The target is a CENP-V/GFA domain-containing protein from Pleosporineae: MTDPAPTKPPLPVFDPQNCQTYPASCHCGIVQYSVLLSPPLAESKVVSCNCSICTRNGYLLVYPERSQLQVKSGEEMLRGYSFGRKRNLHRFCGSCGSAVWFDPRMAEFGDAPPDLLGVNVRMLHGVKVEELDVVHVEDTNL

The starting binder is a 113-residue nanobody: DVQLQASGGGSVQAGGSLRLSCVASQNIVNEYLMGWYRQVPGSQRERVALIFGTRINYAGSVEGRFTISRDNAKNSIYLQMNNLKPEDSAVYYCRANEGRDYWGQGTQVTVSS

Predicted structure:
């Protein structure tokens, strides 16, 4: 009788006719970057995962390819954190602590393309969180 | 705030080549989504090529014949157009996008058979 737990939505197919870039930064502004999304964020499914790191960081995630993210400045301030099996590299600003994205290091671990990042959309400028189409995903390994 | 100036259009016979240039008023071509679009009267503007970082996309009708590139030092993007066909005749516009769109005024390309 109960609805099944939500599953992670399939990745959208990149459509060059329906794409947008978003400026992004950490809170202090040292790390500046741009994210190319297709579809644009307002049309995207955004993932909220209940695993411990996602909950603590407040991640609201989209999964662009690595080539869809470009760091403008401040890369030297980025720090990395990994735990558990030490695969995902969670990047944050060493000055203000903002959690910017995580890197599953797919190429290094031999995963099939596409080579994705988990990008925290909270750092994108002009985002109205209450307007996002959020899908809540349950991680059984909390 | 961003201004784009496209140039390099002209008339050429089928099979010929042209190179379009687009100069931005600010140092943005390495950071913004940049591209070329084209339009014939009575039709919607269509994508020709996009560039963002190392990522490049072409319309199927021009793939293998056109090459987009950029020169960060000159704050410019280019469209090298080879093996031109009469159906490539259009006004070509450059585009810059970060948060919003900026468009150049366009440059006419005419290909005669």
């Amino acid at each position: 009788m109960t609805d099944p737990a939500p599953t992670k939505p399939p990745l959208p197919v990149f459509d060059p006719q329906n794409c947008q870039t978003y400026p992004a930064s950490c809170h202090c502004g040292i790390v500046q970057y741009s994210v190319l999304l297709s579809p644009p964020l307002a049309e995207s499914k955004v993932v909220s995962c209940n695993c411990s790191i996602c909950t603590r960081n407040g991640y609201l995630l989209v999964y662009p390819e690595r080539s869809q993210l470009q760091v403008k400045s401040g890369e030297e301030m980025l720090r990395g954190y990994s735990f558990g099996r030490k695969r995902n590299l969670h990047r944050f600003c060493g000055s203000c602590g903002s959690a910017v994205w995580f890197d599953p290091r797919m190429a290094e671990f031999g995963d099939a393309p596409p080579d994705l990042l988990g990008v925290n959309v909270r750092m994108l400028h002009g985002v109205k969180v209450e307007e996002l189409d959020v899908v809540h995903v349950e991680d059984t390994n909390l | 705030d961003v201004q784009l100036q496209a140039s390099g259009g002209g008339s050429v016979q089928a099979g010929g080549s042209l190179r379009l240039s687009c100069v931005a008023s600010q140092n943005i071509v390495n950071e913004y989504l940049m591209g070329w679009y084209r339009q014939v009267p009575g039709s919607q503007r269509e994508r020709v090529a996009l560039i963002f970082g190392t990522r490049i996309n072409y319309a199927g009708s021009v793939e293998g014949r056109f090459t987009i590139s950029r020169d960060n030092a000159k704050n410019s993007i280019y469209l090298q157009m080879n093996n031109l066909k009469p159906e490539d005749s259009a006004v070509y516009y450059c585009r810059a996008n970060e948060g919003r769109d900026y468009w150049g005024q366009g440059t006419q390309v005419t290909v005669s058979s």

The site spans the target's loop around Pro16, strands carrying Thr21, Ser34, Leu36, Gln70 and Lys72, and a helical patch at Ser67 and Gln68 beside Glu65. The binder meets it with all three CDRs and framework Arg47. Numbering is sequential along each chain, not by an antibody scheme, and all substitutions are in the binder. Every structure and outcome here is computed rather than measured.

## Positions 55 and 100

With arginine 55 to glutamate and arginine 100 to asparagine, predicted binding deteriorates sharply. In CDR2, Arg55 normally forms a salt bridge with target Glu65, hydrogen-bonds to Ser67 and packs against Ser67 and Gln68, while CDR3's Arg100 only grazes target Gln20. The variant has no reliable pose. Repulsion from Glu65 is plausible, but the substitutions cannot be separated.

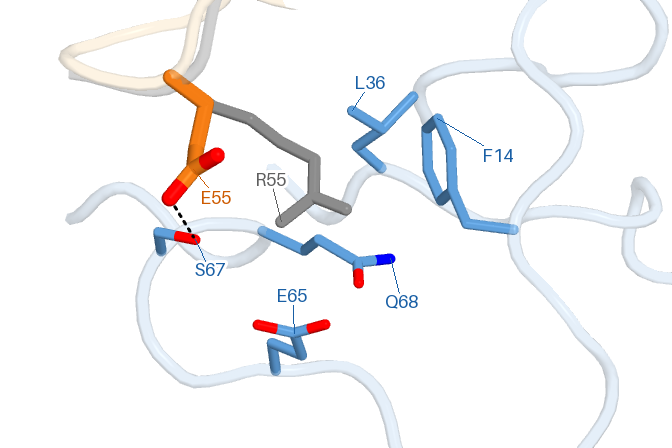
Arginine 55 to glutamate near target Glu65, Ser67 and Gln68, with the old side chain gray, the new one orange and target residues blue. Here and below, any dashes link polar atoms that lie close in one sampled model; the text follows the consensus of the predictions, so the two can differ.

## Positions 55 and 57

The variant with arginine 55 to glutamine and asparagine 57 to proline is predicted to associate far less readily, and cannot be placed confidently. Glutamine cannot form the salt bridge, and proline may distort CDR2 where Asn57 rested against target Pro16.

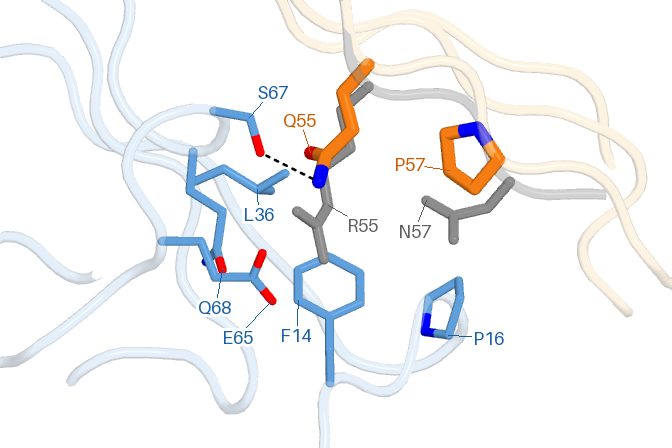
Arginine 55 to glutamine and asparagine 57 to proline, near target Pro16 and Glu65.

## Position 55

With arginine 55 to histidine alone, computed affinity declines steeply. Again no dependable pose emerges, so changing this residue is enough to unsettle the model. Histidine, shorter and mostly neutral, is probably a poor partner for target Glu65.

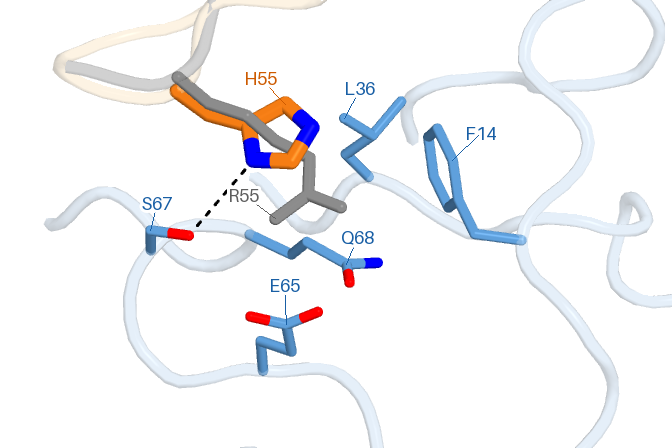
Arginine 55 to histidine, near target Glu65, Ser67 and Gln68.

## Position 57

Changing asparagine 57 to aspartate improves predicted affinity. Both residues pack against target Pro16, so the shape is preserved while a negative charge is added, and the contacts do not explain the gain. This variant becomes the working design.

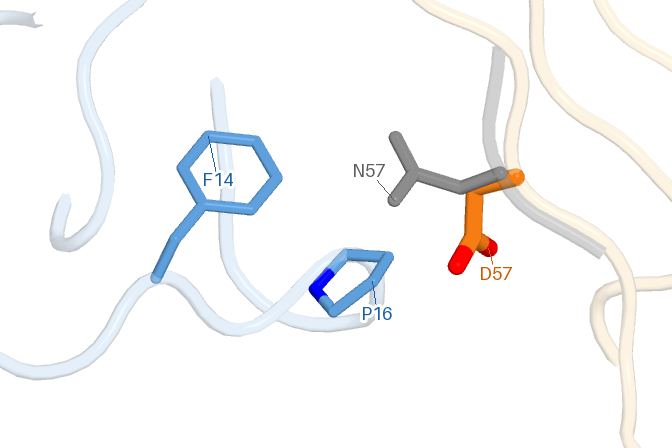
Asparagine 57 to aspartate, beside target Phe14 and Pro16.

## Position 50

Leucine 50 to arginine, in CDR2, is strongly unfavorable for modeled binding. Arginine keeps leucine's packing on target Pro16 and even adds a hydrogen bond to its backbone. That bond may not repay the cost of putting a long, charged side chain against a nonpolar ring.

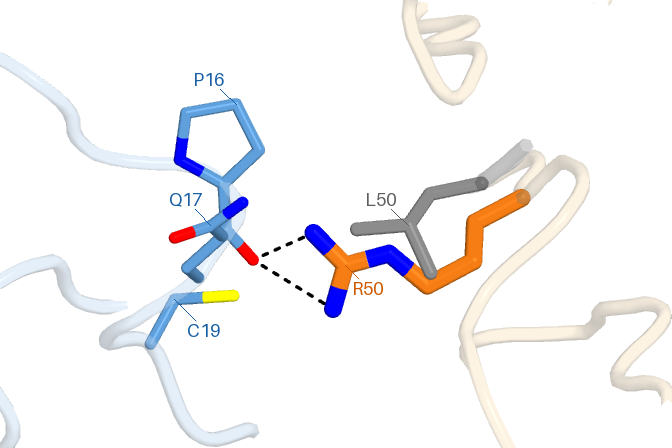
Leucine 50 to arginine, near target Pro16, Gln17 and Cys19.

## Positions 33 and 54

Next to the working design, the variant with leucine 33 to isoleucine and threonine 54 to leucine is expected to bind much worse. CDR1's Leu33 packed on target Thr21, whereas CDR2's Thr54 had no persistent contact. With the new pose uncertain, either substitution could be responsible.

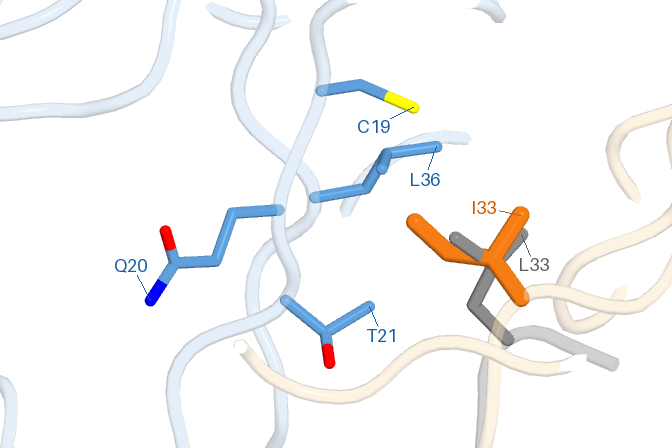
Leucine 33 to isoleucine, near target Thr21 and Leu36.

## Positions 31 and 98

With glutamate 31 to aspartate and glutamate 98 to glutamine, predicted binding improves. In CDR1, Asp31 keeps the packing on target Lys72, adds a salt bridge to it and hydrogen-bonds through its backbone to Ser34. In CDR3, Gln98 gives up glutamate's Lys72 salt bridge and backbone bond to Thr21, keeps the Ser34 hydrogen bond, and extends its packing from Pro23 to Thr21 and Tyr22. Binder Asn97 also gains packing on target Gln20.

In effect, the salt bridge moves between loops while CDR3 lies more fully along the strand. Neither substitution can be credited alone, and both carry forward.

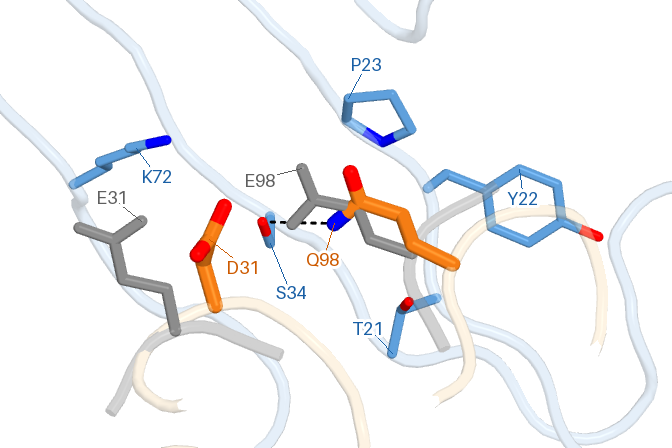
Glutamate 31 to aspartate and glutamate 98 to glutamine, near target Pro23, Ser34 and Lys72.

## Position 55

The arginine 55 to valine variant is predicted to associate much less readily. In the working design, arginine also packs on target Phe14. Valine retains only packing on Ser67, apparently lacking both the reach and the polar groups for the rest.

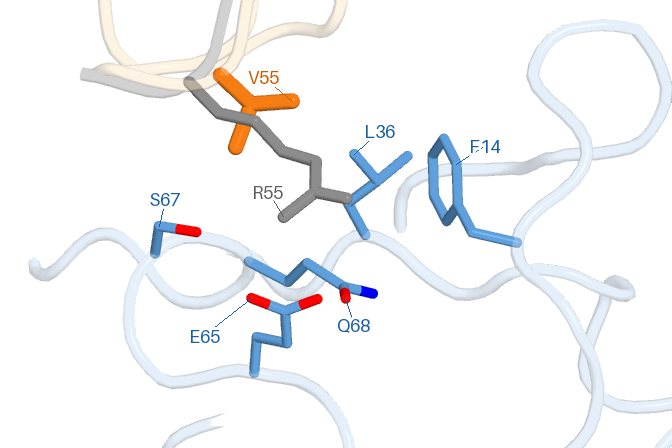
Arginine 55 to valine, near target Phe14, Glu65 and Ser67.

## Positions 31 and 33

With aspartate 31 to arginine and leucine 33 to asparagine, computed affinity falls sharply, and the pose is unreliable. Arginine would put a positive charge where aspartate paired with target Lys72. Leu33 only brushed target Cys19, Thr21 and Leu36, but making it polar could also contribute.

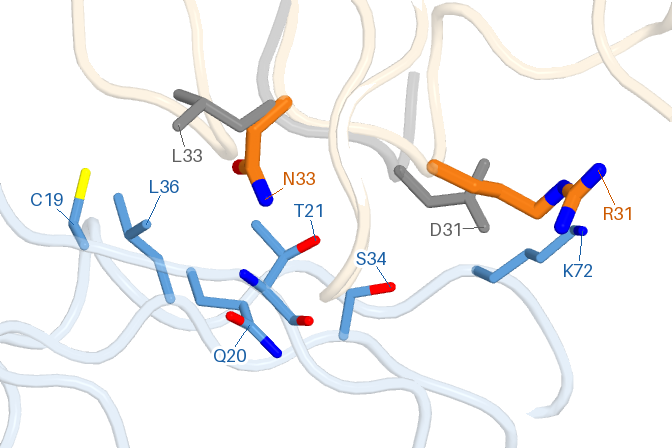
Aspartate 31 to arginine and leucine 33 to asparagine, overlaid on the earlier design's pose near target Thr21, Ser34 and Lys72.

## Positions 99 and 100

Changing glycine 99 to leucine and arginine 100 to lysine strengthens predicted affinity. Leu99 preserves glycine's backbone hydrogen bonds to target Gln20 and Thr21 and adds packing on Tyr22, Pro23 and Gly126. Lys100 just brushes Gln20, where arginine by now had no stable contact. The new hydrophobic packing is the likelier cause, though it is not tested alone. Both substitutions join the working design.

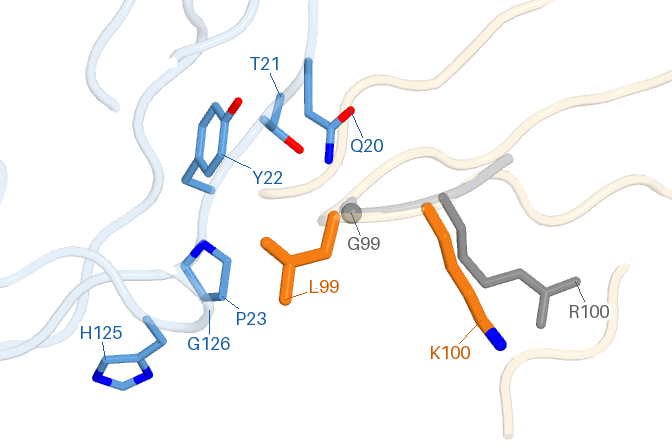
Glycine 99 to leucine and arginine 100 to lysine, near target Gln20, Tyr22, Pro23 and Gly126.

## Positions 55 and 98

Arginine 55 to serine with glutamine 98 to isoleucine is strongly unfavorable in the prediction. Ser55 only grazes target Ser67, and Ile98 loses the Ser34 hydrogen bond and most of its packing. Binder Leu99 leaves target Gly126. Binder Tyr32 gains packing on target Pro23 and Ser34, and Leu33 on Leu36, evidently without compensating.

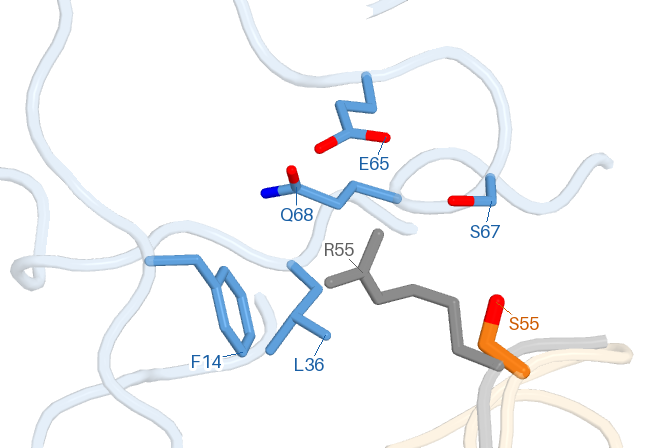
Arginine 55 to serine, near target Glu65, Ser67 and Gln68.

## Positions 52 and 98

The variant with phenylalanine 52 to leucine and glutamine 98 to valine is expected to bind far worse, and finds no convincing pose. CDR2's Phe52 packed across target Thr21, Ser34, Leu36, Gln68, Leu69 and Gln70, a surface leucine probably cannot cover. Valine also lacks the amide that bonded to Ser34, so the cause is ambiguous.

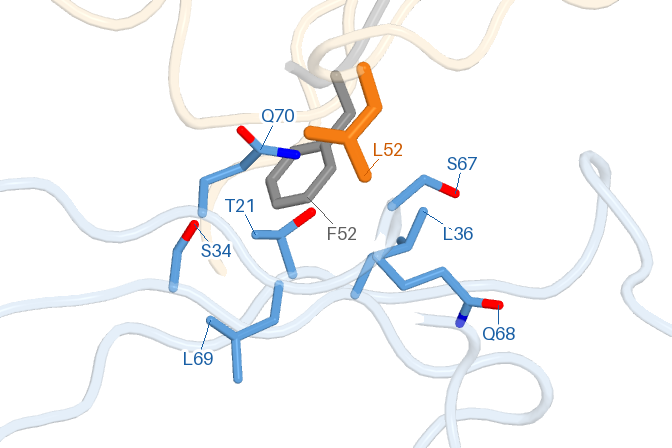
Phenylalanine 52 to leucine, near target Ser34, Leu36, Gln68 and Gln70.

## Positions 27 and 97

With asparagine 27 to alanine and asparagine 97 to tyrosine, modeled binding deteriorates greatly. CDR1's position 27 skims target Lys72 either way. Tyr97 keeps its Gln20 packing and backbone bond to Thr21, but loses asparagine's side-chain bond to the Thr21 backbone. Binder Leu99 loses both backbone bonds and its Gly126 contact, suggesting that the bulky ring displaces CDR3.

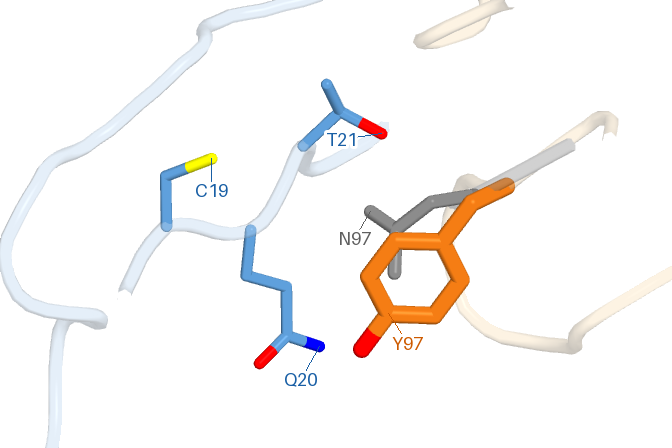
Asparagine 97 to tyrosine, near target Cys19, Gln20 and Thr21.

## Position 97

The asparagine 97 to serine variant is predicted to associate far less readily. Serine keeps only the backbone bond to target Thr21. Although binder Gln98 gains a backbone bond there, Leu99 loses Gly126. Asparagine's amide, bonding to the target's main chain, may be what positions the loop.

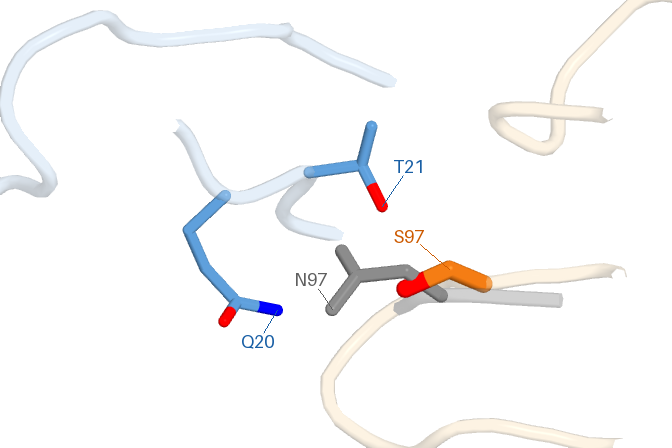
Asparagine 97 to serine, beside target Gln20 and Thr21.

## Position 97

With asparagine 97 to threonine, computed affinity declines, though less than with serine. Threonine likewise loses the side-chain bond to target Thr21 and the Gln20 packing, and binder Leu99 again leaves Gly126. The contacts do not explain the milder penalty.

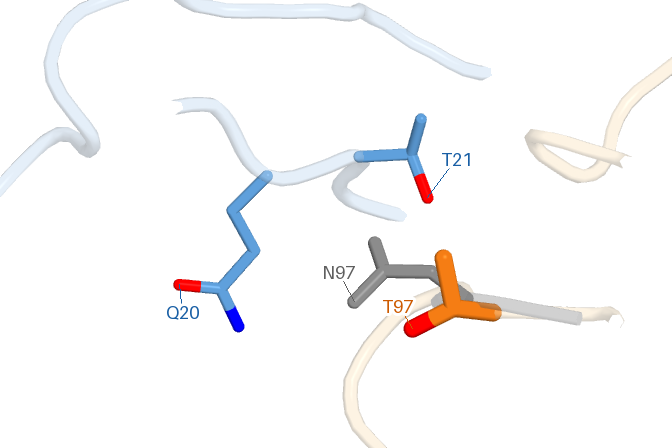
Asparagine 97 to threonine, beside target Gln20 and Thr21.

## Positions 33 and 98

Changing leucine 33 to glutamine and glutamine 98 to isoleucine weakens predicted affinity. Gln33 makes the same glancing contacts as leucine. Ile98 packs only on target Pro23 and loses the Ser34 bond, while binder Asn97 loses its backbone bond to Thr21. Binder Tyr32 gains packing on target Thr21, Pro23 and Ser34, but apparently cannot offset the looser CDR3.

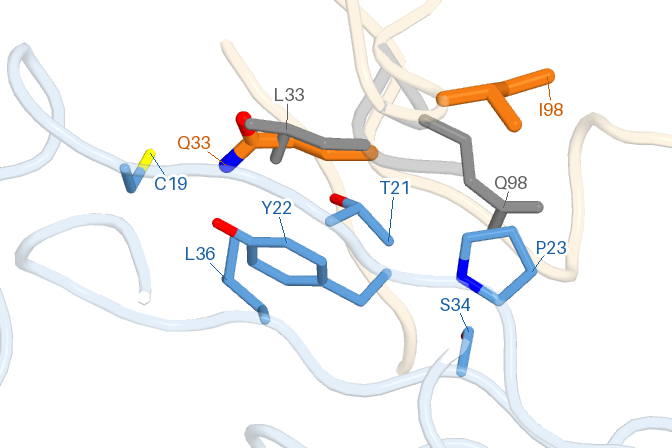
Leucine 33 to glutamine and glutamine 98 to isoleucine, near target Thr21, Pro23 and Ser34.

## Position 55

Arginine 55 to isoleucine is unfavorable for modeled binding. Isoleucine packs on target Ser67 and Gln68 but loses the salt bridge, hydrogen bond and Phe14 contact, while binder Phe52 slips off target Leu69. The retained Gln68 packing may explain why it suffers less than valine.

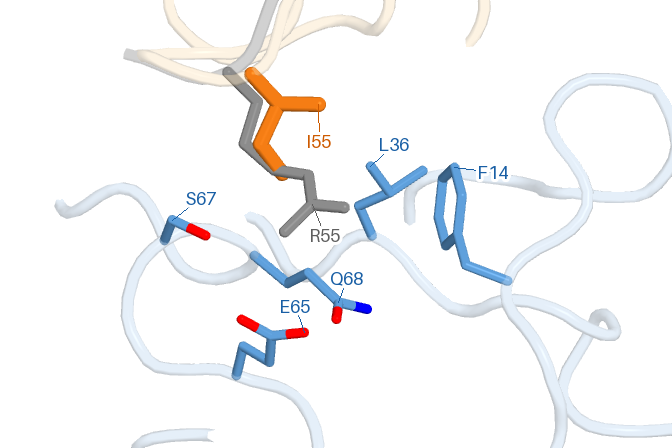
Arginine 55 to isoleucine, near target Glu65, Ser67 and Gln68.

## What the target wants

The best design combines Asp31, Asp57, Gln98, Leu99 and Lys100: DVQLQASGGGSVQAGGSLRLSCVASQNIVNDYLMGWYRQVPGSQRERVALIFGTRIDYAGSVEGRFTISRDNAKNSIYLQMNNLKPEDSAVYYCRANQLKDYWGQGTQVTVSS

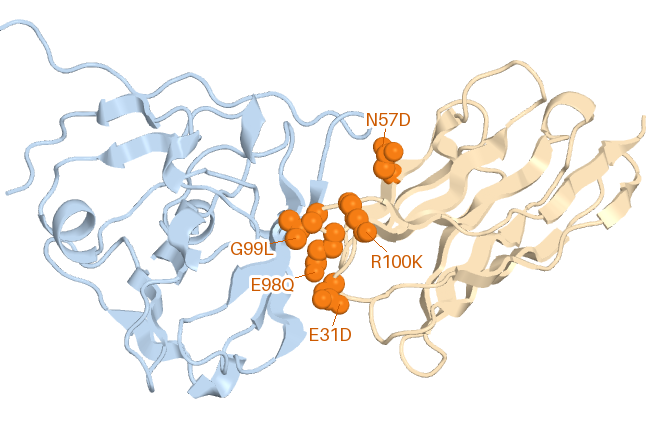
The whole final complex, target pale blue and binder pale orange, with side chains that differ from the start as orange spheres.

It is predicted to bind far better than the start, with a confidently modeled interface. The predictions most clearly favor two original binder residues: Arg55, long and positive enough to pair with target Glu65 while lying along Ser67 and Gln68, and Asn97, whose amide bonds to the Thr21 backbone. Phe52 supplies broad aromatic packing, though it is never changed alone. Around target Pro16, the models favor nonpolar Leu50 and small, acidic Asp57, alongside the untested Arg47.

On the evidence of paired substitutions, they also favor a short acid at binder position 31 facing target Lys72, a neutral amide at 98 bonding to Ser34, and a hydrophobic side chain at 99 over Tyr22, Pro23 and Gly126. They argue against replacing Arg55 or Asn97 and against arginine at 50, and more tentatively against a positive charge at 31, a smaller residue at 52, or isoleucine or valine at 98.